# Designing an antibody Fv against a Pseudomonadota nucleotidyltransferase family protein

Target, a nucleotidyltransferase family protein from Pseudomonadota: MQDRFFADILTNRHNRAILERWPSLALPDGWLVAGCLFQTVWNLHSGHAPEAGIKDYDLFYFDTTDTSAAAERQVQARVSDALGDLGITVEVSNQARVHLWYESYFGEPYAALRNSREGIDRFLVPATCVGVRPGELYAPNGLEQLYEGVLTMNPRTPHRELFLKKAESYRSRWPWLRVVF

Starting Fv, numbered sequentially along each chain: VH: QVQLQQSGPGLVKPSQTLSLTCGISGDSVSTPRDSWNWLRQSPSRGLEWLGRTYKRPKWKNDYAVSMKSRITINPDTSRNQFSLQLNSVTPEDTAVYYCARAQKIEMDDDERLIDVWGRGTLVTVSS VL: QSVLTQPPSASGTPGQRVTISCSGSSSLLGKSDVNWYQQVPGKPPKLLIYYDSIRPSGVSDRFSGSKSGTSASLAISGLQSEDEADYYCEAEDKSLNAVVFGGGTKLTVL

All structures and binding effects described here were computed, and none was measured in a laboratory.

## CDR-L2 beside target S104 and Y105

The first step was VL P56L, at a proline that only grazed target S104. The mutation was expected to help, and this design became the template. Leucine brushed target Y105, while VH M107 gained a backbone hydrogen bond to target K166 and VH Q103 lost its bond to Y105. Leucine may suit the aromatic neighbor, but so light a contact explains little.

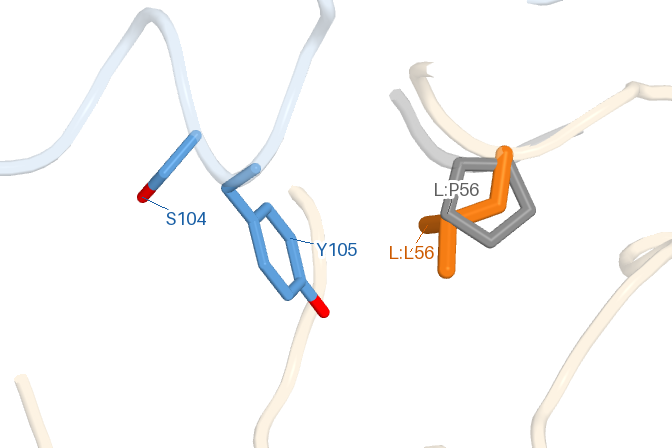
VL P56L near target S104 and Y105, with the old side chain in gray, the new one in orange and target residues in blue. These views use one predicted model apiece and draw its polar contacts as dashes; the text counts only contacts that most of the models share.

## CDR-H1 and target residues 72 to 91

VH R33Y replaced an arginine in marginal contact with target E91. The variant was predicted to bind far worse and was dropped. Tyrosine hydrogen-bonded to target E72 and lay against E91, but VH P32 and VH M107 lost contacts. Possibly this acidic neighborhood preferred a flexible cation to a bulky ring.

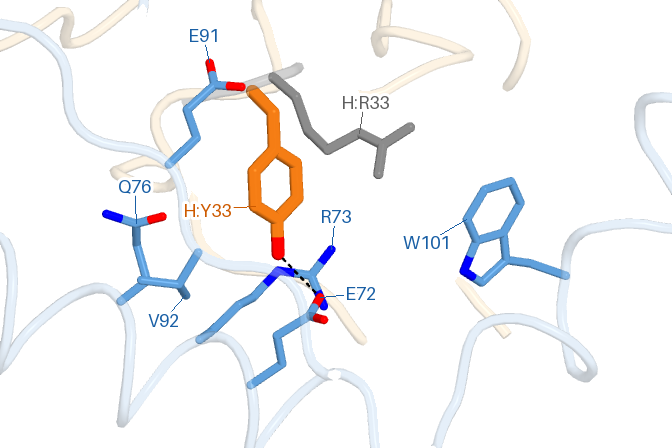
VH R33Y with target E72, R73, Q76 and E91.

Next came VH T31Y, where threonine had no lasting contact with the target. This change was expected to help and entered the template. The tyrosine hydrogen-bonded to target R73 and rested against both R73 and Q76, although VH S28 lost touch with R73. The longer side chain probably reached helix surface that threonine could not.

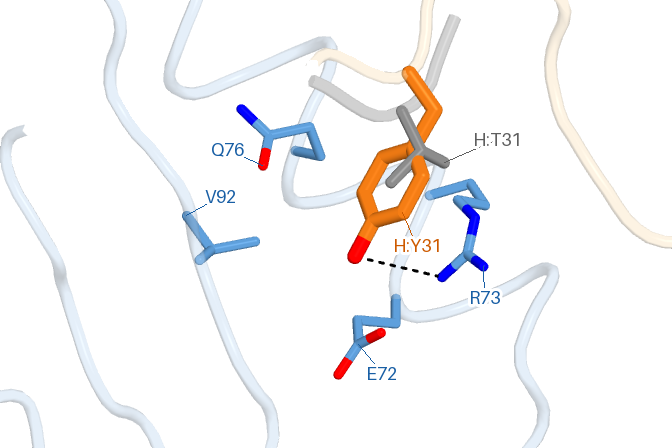
VH T31Y beside target R73 and Q76.

## Charged contacts of CDR-H3 and CDR-L1

VH K104G removed a lysine that formed salt bridges with target D56 and E91. It was expected to hurt, and the template kept lysine. Glycine made no persistent contact. VH R33 picked up a salt bridge to E91, but this apparently could not replace a positive charge serving both carboxylates.

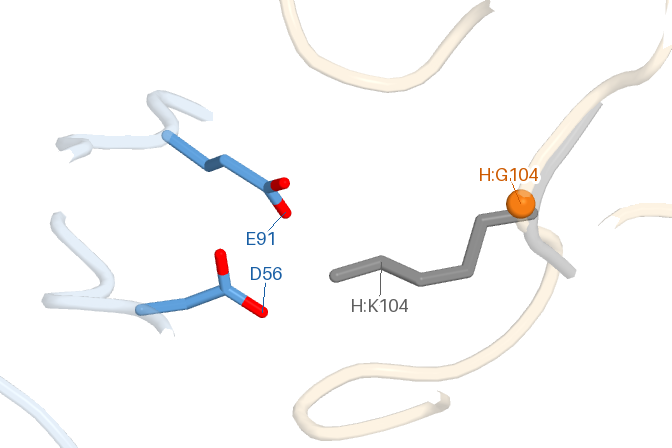
VH K104G with target D56 and E91.

In CDR-L1, VL D33Y replaced an aspartate paired with target K165. Predicted binding was about the same, so the aspartate stayed. Tyrosine lay against the lysine, suggesting that packing could stand in for this salt bridge, especially with VL D52 still supplying a negative partner.

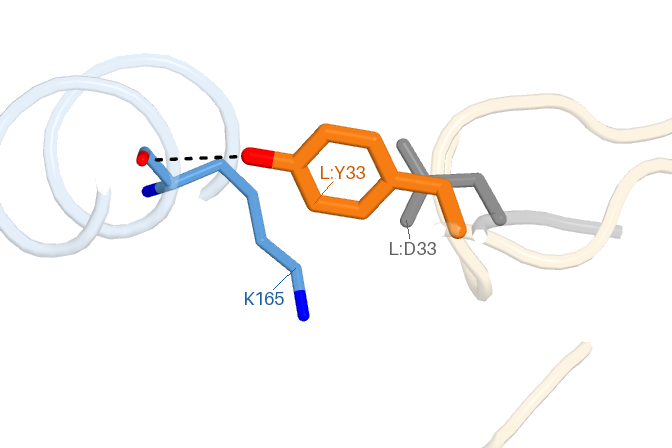
VL D33Y next to target K165.

## CDR-H1 and the middle of CDR-H3

The following step combined VH R33K + D34S + M107R. In the template, VH R33 leaned on target E91 and VH D34 skimmed target R73. VH M107 contacted target D58, F60 and F123, and its backbone bonded to K166. The combination was predicted to bind better and became the template.

VH K33 retained the E91 contact, while VH S34 had no regular partner. VH R107 kept the methionine's contacts except for F60. A positive charge near target D58 is plausibly favorable, but no salt bridge appeared, and no mutation could be credited individually.

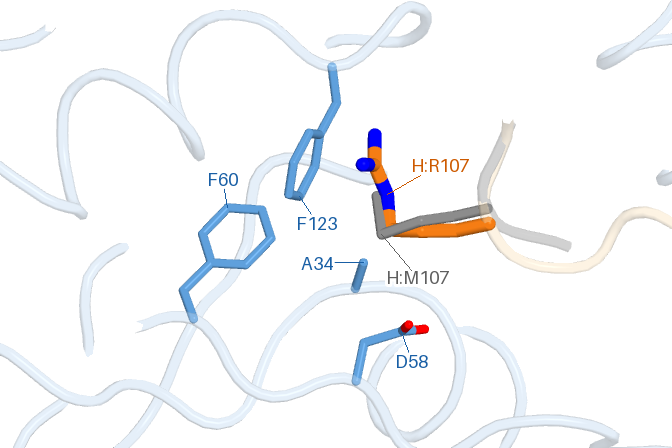
VH M107R among target A34, D58, F60 and F123.

VH Q103V + E106L + D108G changed more of CDR-H3. The glutamine had hydrogen-bonded to target Y105, and the glutamate had rested on target F106 and K166. The aspartate had bonded to target Q39 while sitting near the like charges of target D56 and D58. The set was expected to make little difference and was not adopted. Valine lay against Y105, leucine contacted F106, K165 and K166, and glycine only grazed the target. Nonpolar packing may have offset the lost hydrogen bonds.

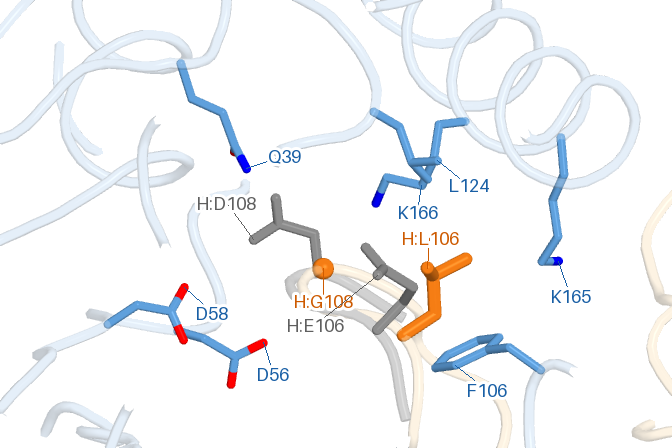
VH D108G + E106L with target Q39, D56, D58, F106, K165 and K166.

VH D108G was then tested alone, removing the same Q39 bond and the same crowding of negative charges. This design was predicted to bind worse, leaving the template unchanged. Glycine kept only a faint contact with target D56. The hydrogen bond, or a less flexible backbone, apparently outweighed the repulsion, which suggests that the accompanying mutations had compensated in the previous step.

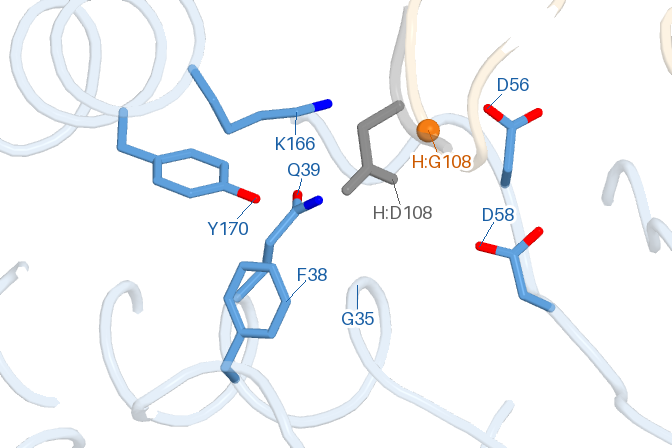
VH D108G with target Q39, D56, D58 and K166.

VH E111R reversed the charge of a CDR-H3 residue that had no stable target partner. Predicted binding hardly moved, and glutamate was retained. Arginine found no partner either, so the position probably lay too far away for its charge to matter.

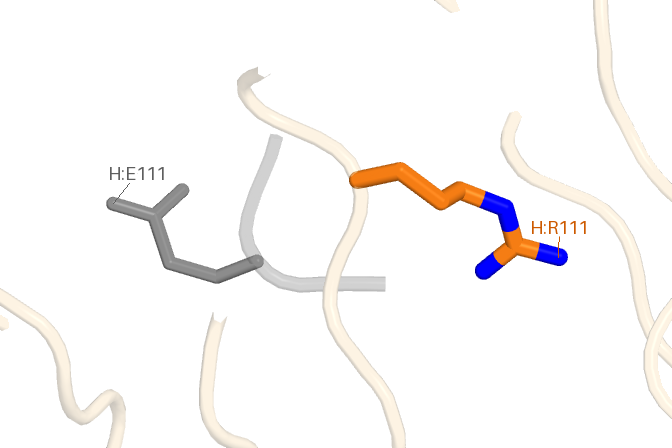
VH E111R, with no target residue close enough to be drawn.

## The prolines of CDR-H1 and CDR-H2

VH P32G replaced a proline nestled against target Q76. It was expected to hurt greatly and was discarded. Glycine lost that contact, VH Y31 lost its hydrogen bond to target R73, and VH R56 lost its salt bridges to target D56 and E91. Proline restricts backbone motion, so it may have held the surrounding residues in position.

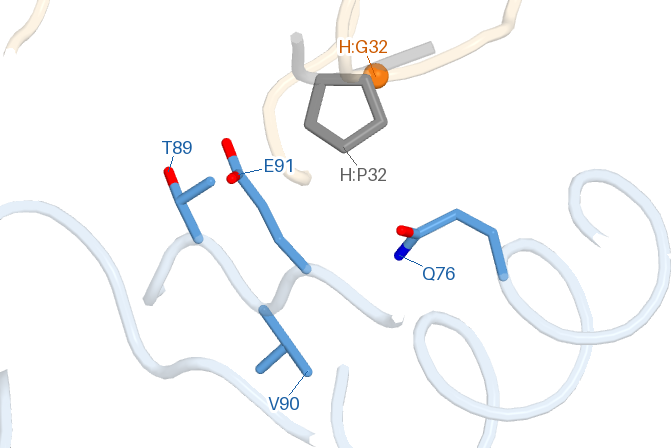
VH P32G near target Q76, T89, V90 and E91.

VH P57T altered a CDR-H2 proline that lay against target G87 and I88. This variant was predicted to bind much worse, and the proline stayed. Threonine touched G87 but not I88, and the same VH Y31 and VH R56 bonds disappeared. The shared pattern suggests that both prolines helped seat VH on the target.

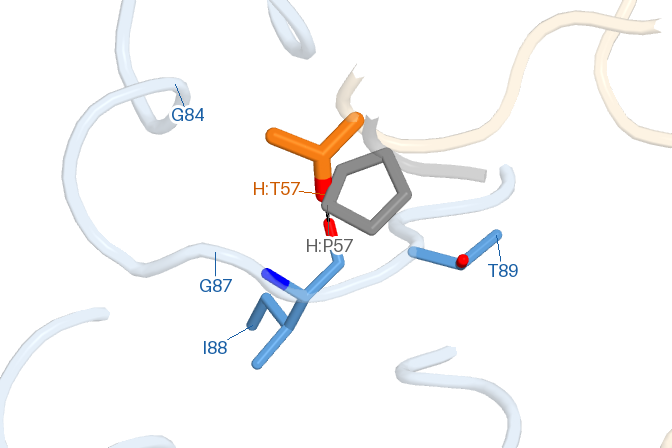
VH P57T beside target G87, I88 and T89.

## Polar contacts across VH and VL

One step joined VH D27N + VH R107E + VL S57R. VH D27 had formed a salt bridge with target R73, and VH R107 had contacted target D58, F123 and K166. VL S57 had sat against target S104, sharing a backbone hydrogen bond with it. Together the mutations were expected to hurt severely, and none was kept.

Asparagine scarcely reached R73, glutamate lost the D58 contact, and the VL arginine left S104 for target G107. Repulsion between VH E107 and target D58 may have contributed, but any of these losses could have mattered.

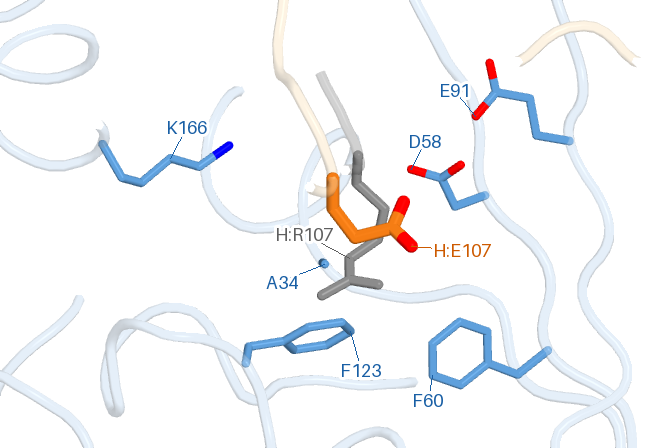
VH R107E with target D58, F60, F123 and K166.

VH R56N replaced the CDR-H2 arginine that bridged target D56 and E91. The design was predicted to bind worse and was set aside. Asparagine hydrogen-bonded to target T89 instead, and VL S57 lost its backbone bond to target S104. As at VH 104, a neutral residue seemed a poor substitute for a cation facing this acidic pair.

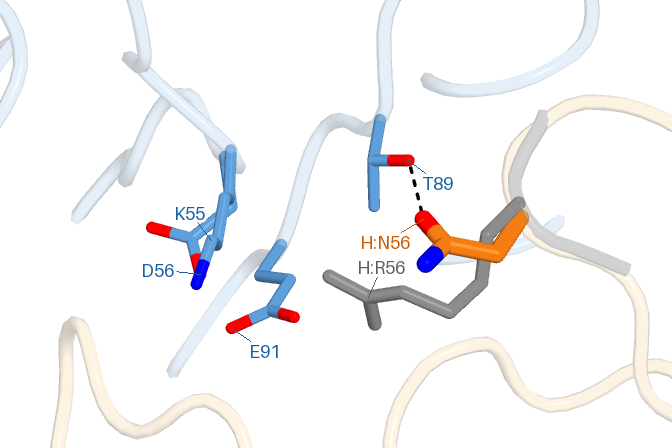
VH R56N with target D56, T89 and E91.

VH K58T + E106L + D108G paired a change at a CDR-H2 lysine lacking steady contacts with changes at the glutamate on target F106 and K166 and the aspartate bonded to target Q39. The expected effect was roughly neutral, so the template stood. Threonine found no partner, leucine rested on F106, and glycine merely skimmed target D56 and K166. Both combinations that tolerated VH D108G contained VH E106L, hinting that leucine against F106 compensated, although it was never tested alone.

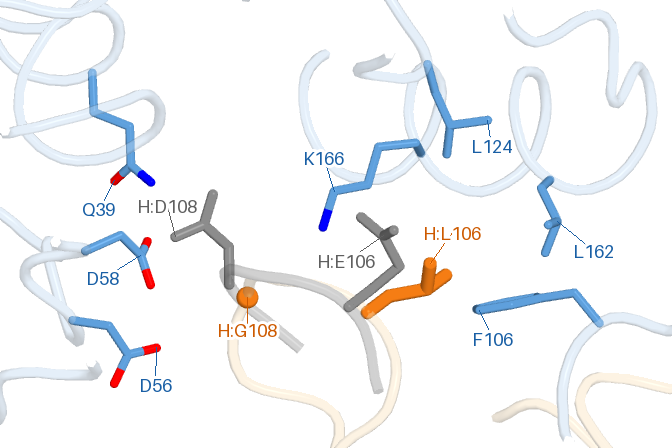
VH D108G + E106L with target Q39, D56, F106 and K166.

VH Y31G + VL Y51D + VL S57D replaced the tyrosine on target R73 and Q76, the tyrosine on target L162, and the serine bonded to target S104. Far worse binding was predicted, and the variant was rejected. Glycine lost the helix contacts, and VL D51 only brushed target K165. VL D57 kept the backbone bond but brought a negative charge close to target E103. Lost aromatic packing and added repulsion probably combined, in unknown proportions.

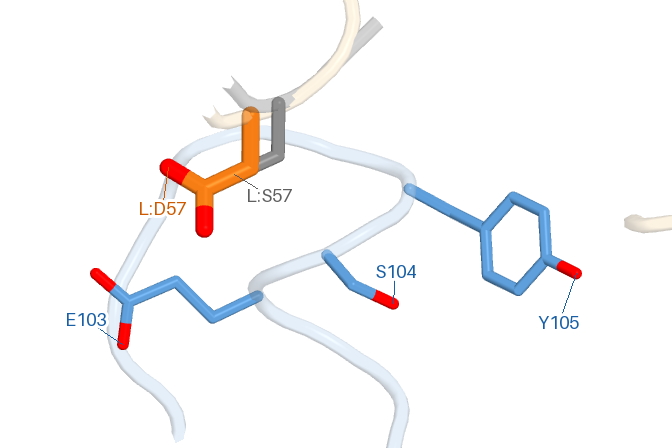
VL S57D with target E103, S104 and Y105.

## The interface as a whole

The best design carried VH T31Y + R33K + D34S + M107R and VL P56L. It was predicted to bind far better than the starting Fv, with a confidently modelled interface.

Its sequence: VH: QVQLQQSGPGLVKPSQTLSLTCGISGDSVSYPKSSWNWLRQSPSRGLEWLGRTYKRPKWKNDYAVSMKSRITINPDTSRNQFSLQLNSVTPEDTAVYYCARAQKIERDDDERLIDVWGRGTLVTVSS VL: QSVLTQPPSASGTPGQRVTISCSGSSSLLGKSDVNWYQQVPGKPPKLLIYYDSIRLSGVSDRFSGSKSGTSASLAISGLQSEDEADYYCEAEDKSLNAVVFGGGTKLTVL

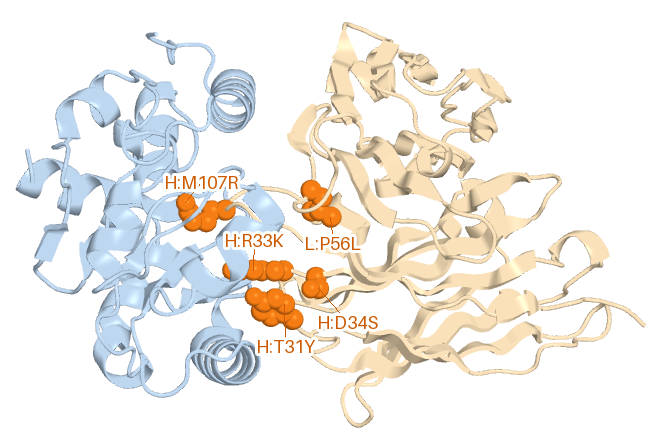
The whole final complex, with the target in pale blue, the binder in pale orange and side chains that differ from the start as orange spheres.

The predictions favored long, positive side chains at VH 56 and 104, facing target D56 and E91, and prolines at VH 32 and 57. They also favored tyrosine at VH 31 against target R73 and Q76, and leucine at VL 56 beside target Y105. Lysine at VH 33, serine at VH 34 and arginine at VH 107 were supported only as a group.

In the final model, VH I105 lay against target Y105 and F106, and VL Y51 and I54 covered target L162. Aspartates at VH 27, 109 and 110 paired with target R73, K166 and K55, respectively, and those at VL 33 and 52 with target K165. Most of these were never varied alone, though VL 33 tolerated tyrosine.

The predictions argued against replacing either VH proline, neutralizing VH 56 or 104, placing tyrosine at VH 33, or removing the VH D108 side chain on its own. Less certainly, they disfavored negative charges at VH 107 and VL 57, beside target D58 and E103.